Nanobody design against the DUF3572 family protein of Sphingorhabdus lutea

The target is a DUF3572 family protein from Sphingorhabdus lutea, or possibly one domain of it: MTPDLIALQALAWIMSDTPRAERFLAMTGHSADSLRSAIADPSNLAAVINFLENYEPDLIACAEHMGINPMDLVSARHILDGSKNEEGYIC

The starting nanobody, numbered sequentially rather than by an antibody scheme, is: QVQLQESGGGLVQAGGSLRLSCAASGSTSNIISMDWDRQAPGKQRELVATILFLGATLYADSVKGRFTISRDNAKNTVYLQMNSLKPEDTAVYYCNALKRLGPGDYEDYWGQGTQVTVSS

Structure prediction before any mutation:
């Protein structure tokens, strides 16, 4: 699964719970319109995963929902950030 | 390559309801979201509601609690149930599909629009 698809699934999980979705929008400053426009931008998709990384129980629950390892979410975020040449994306 | 056909618009009295439909056909694989946008005369087009491919929904503040977006996955069709309609909801409503062509490569497809007119 590519990094952008990983982040899109994470966003869907975040938005499926109203209190979590409200915290996400408040923390990122997005309106519904601005978030919809941002979906196709890797740095804005990285912010989706950053939200999960700030609260480990959400990161773990999201990964479990998706059937992936929590480290796969972190790896996808590094790729989406466009971070220049870190030694391995996570390692 | 994606064709979108809106239907269900019309004239309705304030407080009434309408249900819009948008059927997608053609190369419909990898559609990651479907939206309803609207444009009133002399105003900019605005997002009304969106539904992501996994079912999560987003709504403009102006329609929350009154409008509901839903999807029939088998038919590649999305619906907009509009309740408690107000004169300010009068607009042309457009369907949009966002298709993923590859990592980081996305394309919007638009329908022709359907008129919704809410009389007081």
């Amino acid at each position: 699964m590519t990094p952008d698809l990983i982040a899109l699934q994470a966003l869907a999980w975040i938005m499926s719970d109203t209190p979590r979705a409200e915290r996400f929008l408040a923390m990122t400053g997005h309106s519904a319109d601005s978030l919809r426009s941002a979906i196709a931008d890797p740095s804005n998709l990285a912010a989706v995963i950053n939200f999960l990384e700030n609260y480990e129980p959400d990161l773990i629950a999201c990964a479990e929902h998706m059937g992936i390892n929590p480290m796969d979410l972190v790896s996808a975020r590094h790729i989406l950030d466009g971070s220049k040449n870190e030694e391995g994306y996570i390692c | 390559q994606v064709q979108l056909q809106e239907s269900g618009g019309g004239l309705v009295q304030a407080g009434g309801s309408l249900r819009l439909s948008c059927a997608a056909s053609g190369s419909t694989s990898n559609i990651i979201s479907m939206d309803w946008d609207r444009q009133a005369p002399g105003k900019q087009r605005e997002l009304v509601a969106t539904i992501l491919f996994l079912g999560a929904t987003l709504y403009a503040d102006s329609v929350k609690g009154r409008f509901t977006i839903s999807r029939d996955n088998a038919k590649n069709t999305v619906y907009l149930q509009m309740n408690s309609l107000k004169p300010e909801d009068t607009a042309v409503y457009y369907c949009n599909a966002l298709k993923r062509l590859g990592p980081g490569d996305y394309e919007d497809y638009w329908g022709q629009g359907t008129q919704v007119t809410v009389s007081s």

All structures and effects on binding described here come from computation, not experiment.

Engineered into the starting design, which is the first template, S33Q is predicted to loosen binding greatly. The binder's Ser33, in CDR1, hydrogen bonds to the target's Arg36, but with glutamine there the complex cannot be modelled reliably. The longer side chain may not fit so close to the arginine. The template is unchanged.

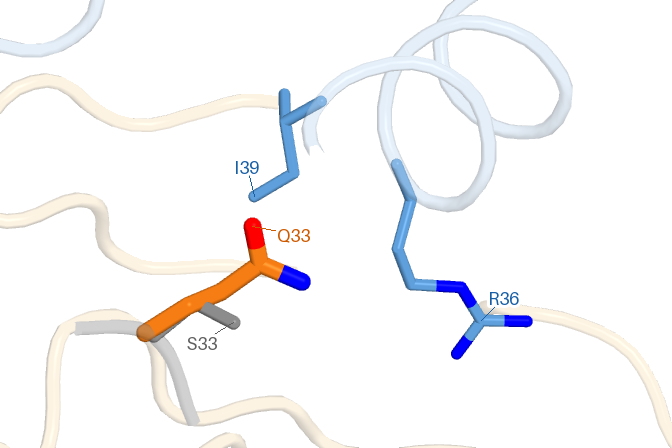
S33Q is shown near Arg36 and Ile39, with the old side chain gray, the new one orange and target residues blue. Only one of the repeated predictions is pictured each time, with dashes for its possible hydrogen bonds; the text goes by what most predictions agree on, which may be fewer bonds.

Introducing Y106N is expected to lower binding sharply, and it is not kept. Tyr106 in the binder's CDR3 hydrogen bonds to the target's Asp4 and lies against Leu8 and Ala40. The asparagine variant has no dependable placement on the target, perhaps because so short a side chain cannot span that surface.

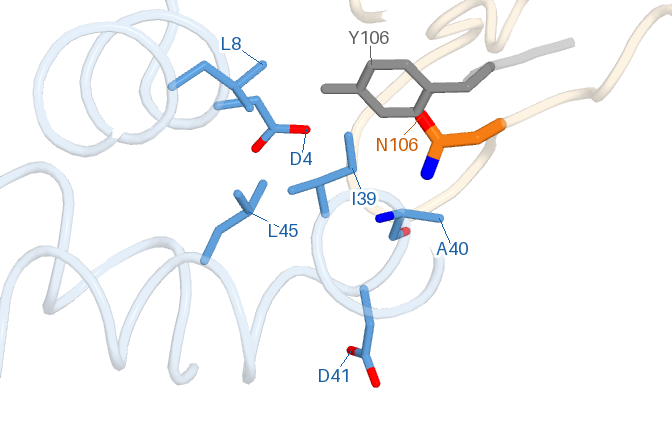
Y106N is shown with the target's Asp4, Leu8 and Ala40.

N96L+L98E+Y106F leaves the binder's modelled hold far looser than the template's, and the set is dropped. These CDR3 substitutions remove the groups through which Asn96 hydrogen bonds to the target's Arg36 and Tyr106 to its Asp4, and put a charge where Leu98 lay against Arg36. The resulting structure is too uncertain to read, and no single substitution can be blamed.

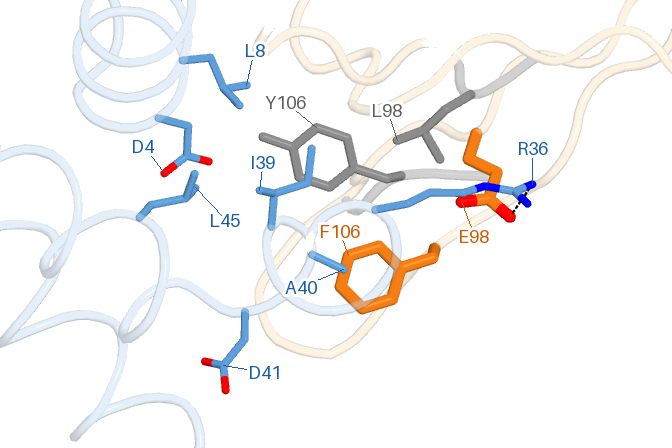
Y106F and L98E are shown with the target's Asp4, Leu8, Arg36 and Ala40.

For I32L, the predicted consequence is a loss of binding, so Ile32 stays. Both isoleucine and leucine at this CDR1 position touch the target's Leu8, and the contacts do not explain the difference. Isoleucine's branch near the backbone may suit the loop better.

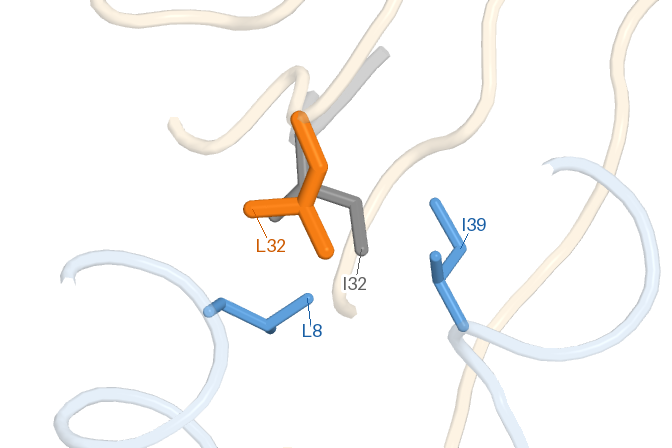
I32L is shown beside the target's Leu8 and Ile39.

With D35R in place, the binder appears in the model to underperform the template badly. Its Asp35, at the end of CDR1, forms a salt bridge with the target's Arg36, whereas the variant settles into no trustworthy arrangement. A bulky positive side chain facing another would probably be repelled. The aspartate is retained.

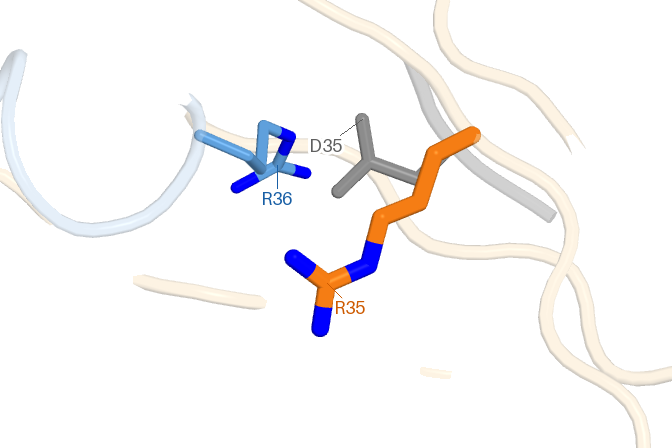
D35R is shown with the target's Arg36.

Against the template, D108Q is predicted to make a poorer binder and is set aside. Asp108 in CDR3 also forms a salt bridge with the target's Arg36, which neutral glutamine only grazes. The arginine pairs with the binder's Asp37 instead and loses its hydrogen bonds to Ser33 and Asn96. The charge at position 108 seems to help hold it in a favorable position.

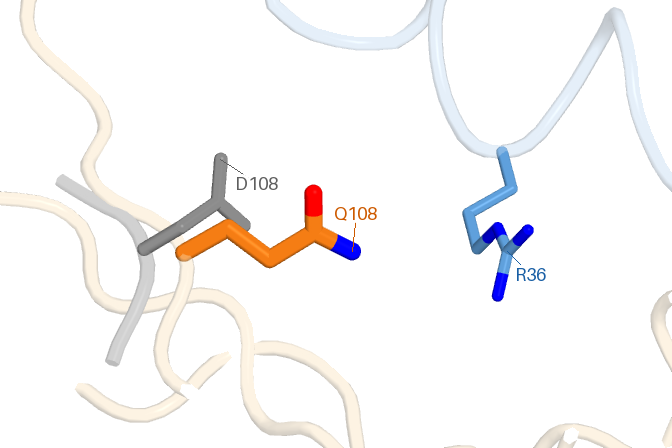
D108Q is shown next to the target's Arg36.

The T50F substitution tightens predicted binding and gives a new template. Thr50 in the binder's CDR2 hardly reaches the target's Arg36, while phenylalanine rests against it. The binder's Leu58 gains contact with the target's Ala32, and its Pro103 with Thr2, although the Ser33 hydrogen bond to Arg36 is lost. The ring probably fills spare room beside the arginine, whose long side chain offers a good packing surface.

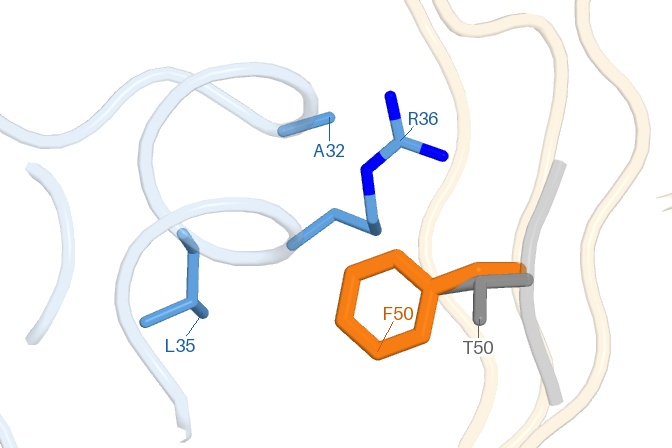
T50F is shown with the target's Ala32, Leu35 and Arg36.

Introducing I32N is expected to reduce binding severely, and it is rejected. The binder's Ile32 only brushes the target's Leu8 in this template, yet asparagine leaves the complex without a credible model. Taken with I32L, this suggests that both the shape and the nonpolar character of isoleucine matter, possibly to the loop itself.

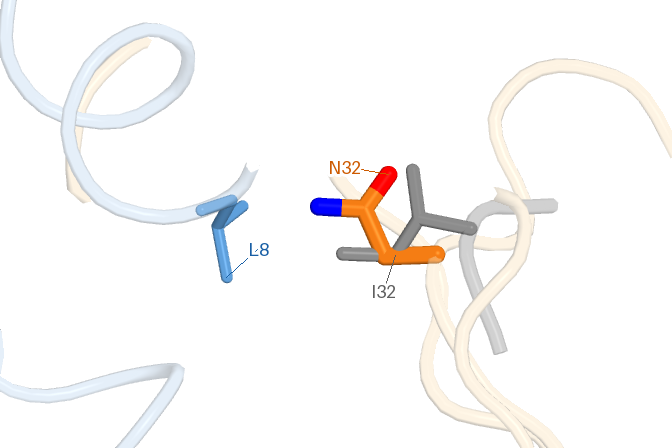
I32N is shown beside the target's Leu8.

F50N+L52W+N96D leaves the computed hold much looser, and none of it is carried forward. In CDR2, Asn50 gives up most of the ring's contact with the target's Arg36, while Trp52 trades leucine's contact with Ala12 for Leu11, Leu35, Arg36 and Ile39. In CDR3, Asp96 turns a faint contact with Arg36 into a salt bridge. These new contacts may not make up for losing Phe50, or tryptophan may crowd the site, but the round cannot separate the causes.

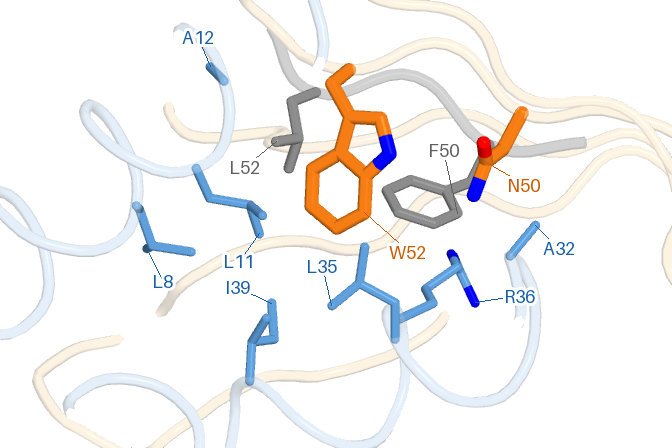
L52W and F50N are shown with the target's Leu11, Ala12, Leu35, Arg36 and Ile39.

The predicted result of I32V+D35V+L58Y is a large loss, so the template stands. The binder's Val32 remains at the fringe of the target's Leu8. Tyr58 in CDR2 keeps the target's Met15 and Ala32 but exchanges Leu35 for Leu25. Val35 still touches Arg36 but cannot form a salt bridge, which is a plausible cause, though it is not tested alone.

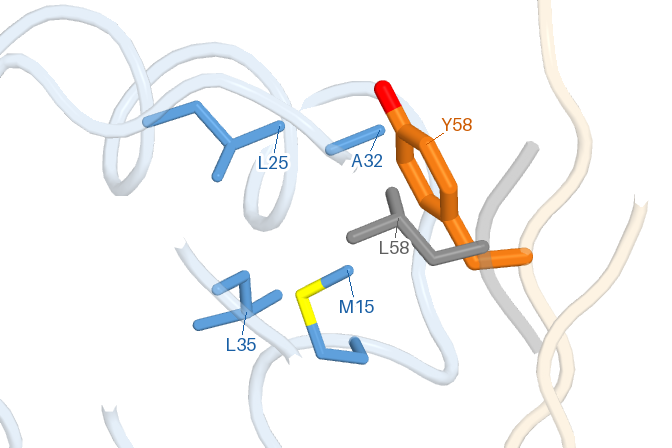
L58Y is shown with the target's Met15, Leu25, Ala32 and Leu35.

With L58Q in place, the binder is modelled as roughly matching the template, which keeps Leu58. Glutamine preserves the contacts with the target's Met15 and Ala32 and lets go of Leu35. Meanwhile the binder's Ile32 and Phe53 close in on the target's Leu8, and Phe50 on Ala32. Position 58 seems able to take a polar side chain of about leucine's size.

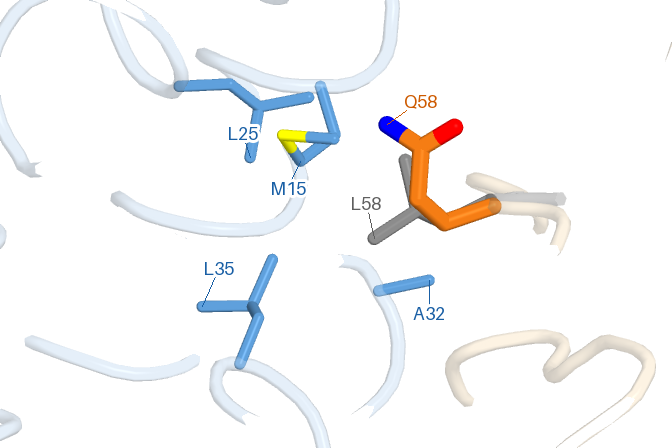
L58Q is shown among the target's Met15, Leu25, Ala32 and Leu35.

G102K is predicted to leave binding about the same and is not adopted. Gly102 in the binder's CDR3 skims the target's Asp4, and lysine finds no lasting partner, so it probably points into solvent. A new contact between the binder's Phe50 and the target's Ile39 brings no evident benefit.

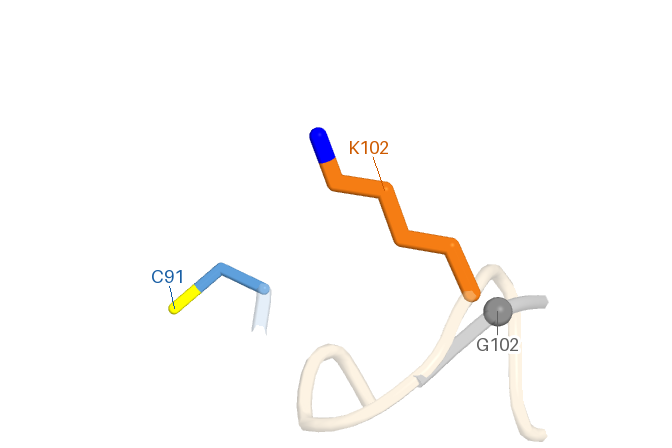
G102K is shown with the target's Cys91.

Engineered into the template, G104R strengthens predicted binding and is carried forward. Gly104 in CDR3 makes only slight contact with the target's Asp4. Arginine reaches toward the target's Pro42, Ile79 and Glu86 but touches them lightly, and the binder's Pro103 leaves Thr2. These contacts do not account for the gain, though general attraction to the acidic target could contribute.

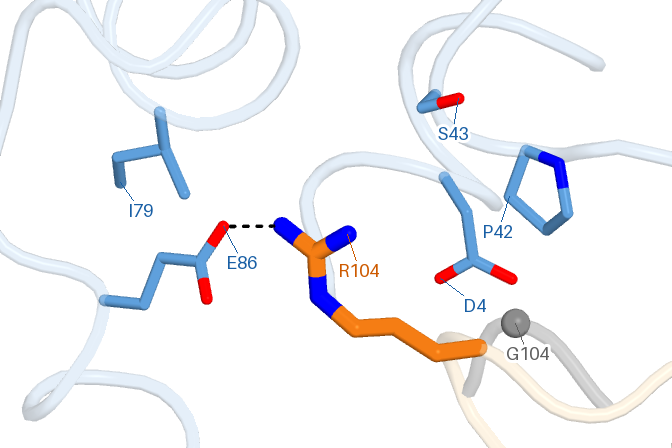
G104R is shown with the target's Asp4, Pro42, Ile79 and Glu86.

Introducing T28I+L54Q+A56S is expected to raise binding, and all of them join the template. Position 28 in CDR1 stays clear of the target before and after. In CDR2, Leu54 lay against the target's Leu8 and Gln9, whereas Gln54 touches Ala12 and hydrogen bonds to its backbone. Ser56 keeps alanine's contact with Met15, gives up Ala12 and adds a hydrogen bond to the Met15 backbone. The binder's Phe53 takes over Leu8 and Gln9. Polar groups appear to suit this stretch of target helix, but the credit cannot be divided among the substitutions.

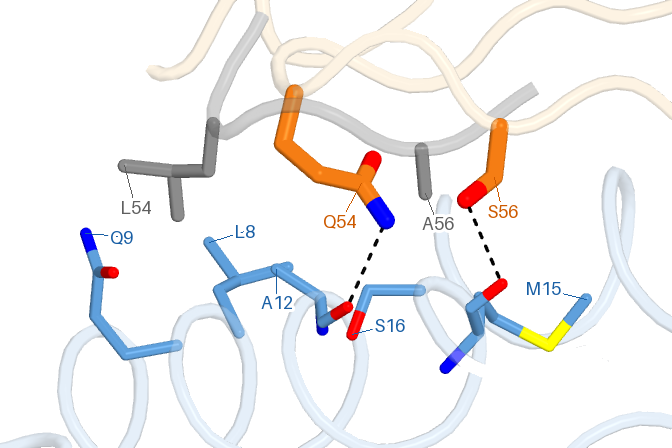
L54Q and A56S are shown along the target's Leu8, Gln9, Ala12, Met15 and Ser16.

F50Y leaves the modelled hold far looser, so Phe50 remains. Phenylalanine touches the target's Leu35 and Arg36, while tyrosine keeps only Leu35. The arginine leaves the binder's Leu47 and Leu98 for Asp37, Asn96 and Trp110, and Leu98 also loses the target's Ala40. The added hydroxyl seems to have no room here and may displace the arginine.

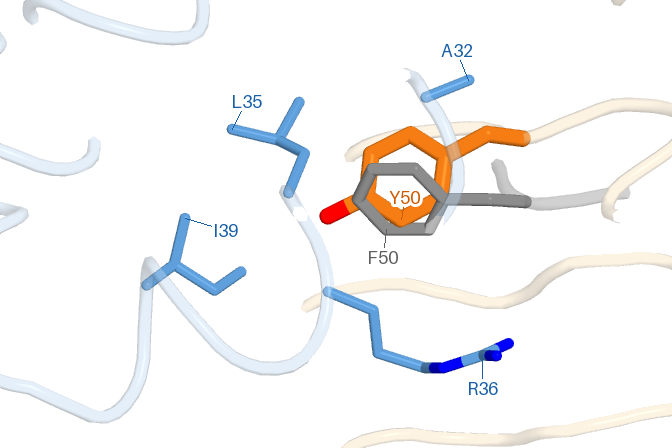
F50Y is shown with the target's Ala32, Leu35, Arg36 and Ile39.

For N96F, the prediction is no real difference, and the template is kept. The binder's Asn96 hydrogen bonds to the target's Arg36, and phenylalanine lies against that side chain instead. The arginine gains a salt bridge with the binder's Asp37 and loses contact with Leu98. The changes appear to balance, suggesting that this hydrogen bond is replaceable.

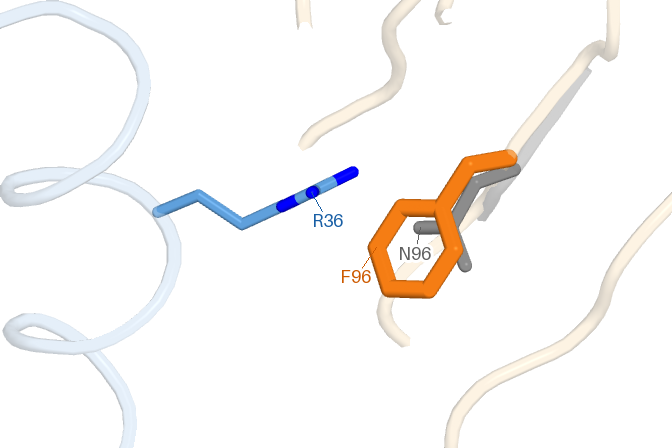
N96F is shown beside the target's Arg36.

With N96D alone, the binder again appears to equal the template in predicted binding, so Asn96 stays. The hydrogen bond to the target's Arg36 becomes a salt bridge, and the binder's Ser33 regains its own bond to the arginine. With Asp35 and Asp108 already available, further negative charge may add little. The result also suggests that N96D was not the main liability in F50N+L52W+N96D.

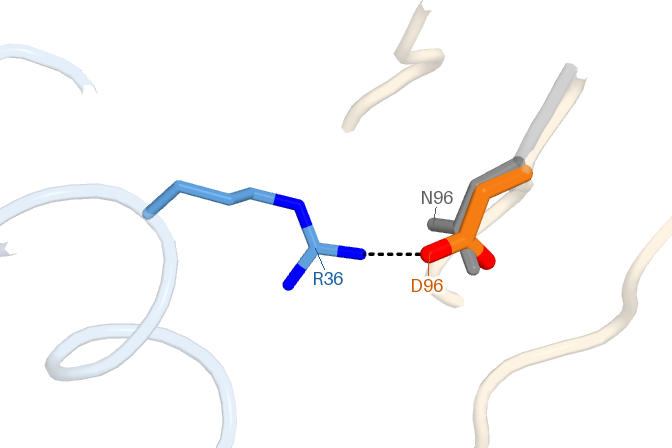
N96D is shown with the target's Arg36.

Against the template, Y106R is predicted to leave binding essentially unchanged and is not taken up. The binder's Tyr106 hydrogen bonds to the target's Asp4 and touches Leu8, Ala40 and Pro42. Arginine gives up Leu8, keeps Ala40 and Pro42, forms a salt bridge with Asp4 and hydrogen bonds to the Ile39 backbone. Read alongside Y106N, this points to a need for a long side chain with a hydrogen bond donor at its tip.

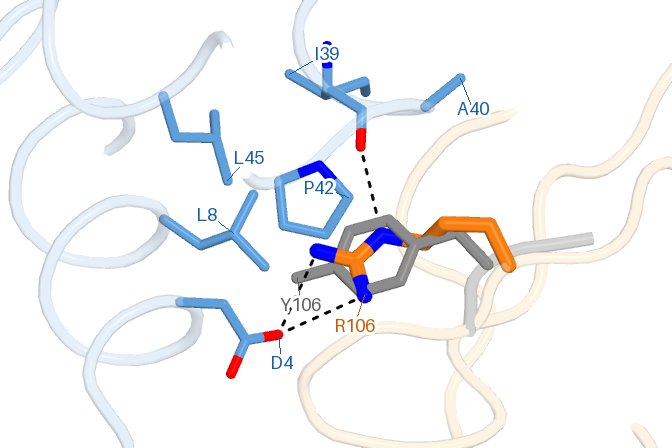
Y106R is shown with the target's Asp4, Leu8, Ile39, Ala40 and Pro42.

The S56L substitution loosens predicted binding and is discarded. Leucine touches the target's Leu11, Ala12 and Met15 but cannot make serine's hydrogen bond to the Met15 backbone. Neighboring contacts shift too, with the binder's Leu52 moving from the target's Leu11 to Leu8 and Phe50 leaving Leu35. A small polar side chain seems to fit here better than a bulky nonpolar one.

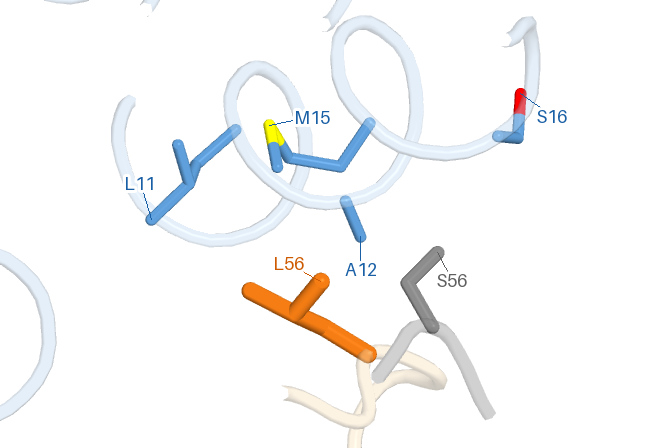
S56L is shown with the target's Leu11, Ala12, Met15 and Ser16.

The best design overall carries T28I+T50F+L54Q+A56S+G104R. It has a confidently modelled interface and is predicted to bind far better than the starting design. Its sequence is: QVQLQESGGGLVQAGGSLRLSCAASGSISNIISMDWDRQAPGKQRELVAFILFQGSTLYADSVKGRFTISRDNAKNTVYLQMNSLKPEDTAVYYCNALKRLGPRDYEDYWGQGTQVTVSS

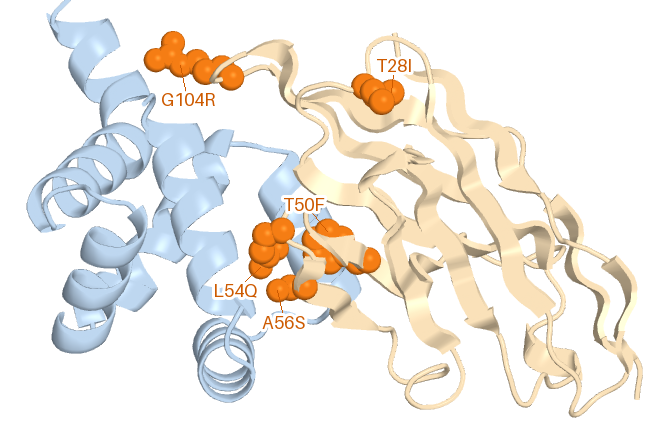
The whole final complex is shown with the target pale blue, the binder pale orange and side chains that differ from the start as orange spheres.

The predictions favor a binder built around the target's Arg36, with salt bridges from Asp35 and Asp108 and nonpolar packing from Leu47, Phe50 and Leu98. Along the target's helix from Leu8 to Met15, the best model uses Ile32, Leu52 and Phe53 for nonpolar contact, and Gln54 and Ser56 for hydrogen bonds to the backbone. The target's Asp4 is met by Arg100 and by a long donor at binder position 106, either tyrosine or arginine. Arginine is also favored at 104, for unclear reasons. There is some freedom at binder positions 58, 96 and 102, which tolerate glutamine, phenylalanine or aspartate, and lysine, respectively. The predictions argue against leucine or asparagine at 32, glutamine at 33, a reversed charge at 35, a hydroxyl on the ring at 50, leucine at 56, a short side chain at 106 and loss of the charge at 108.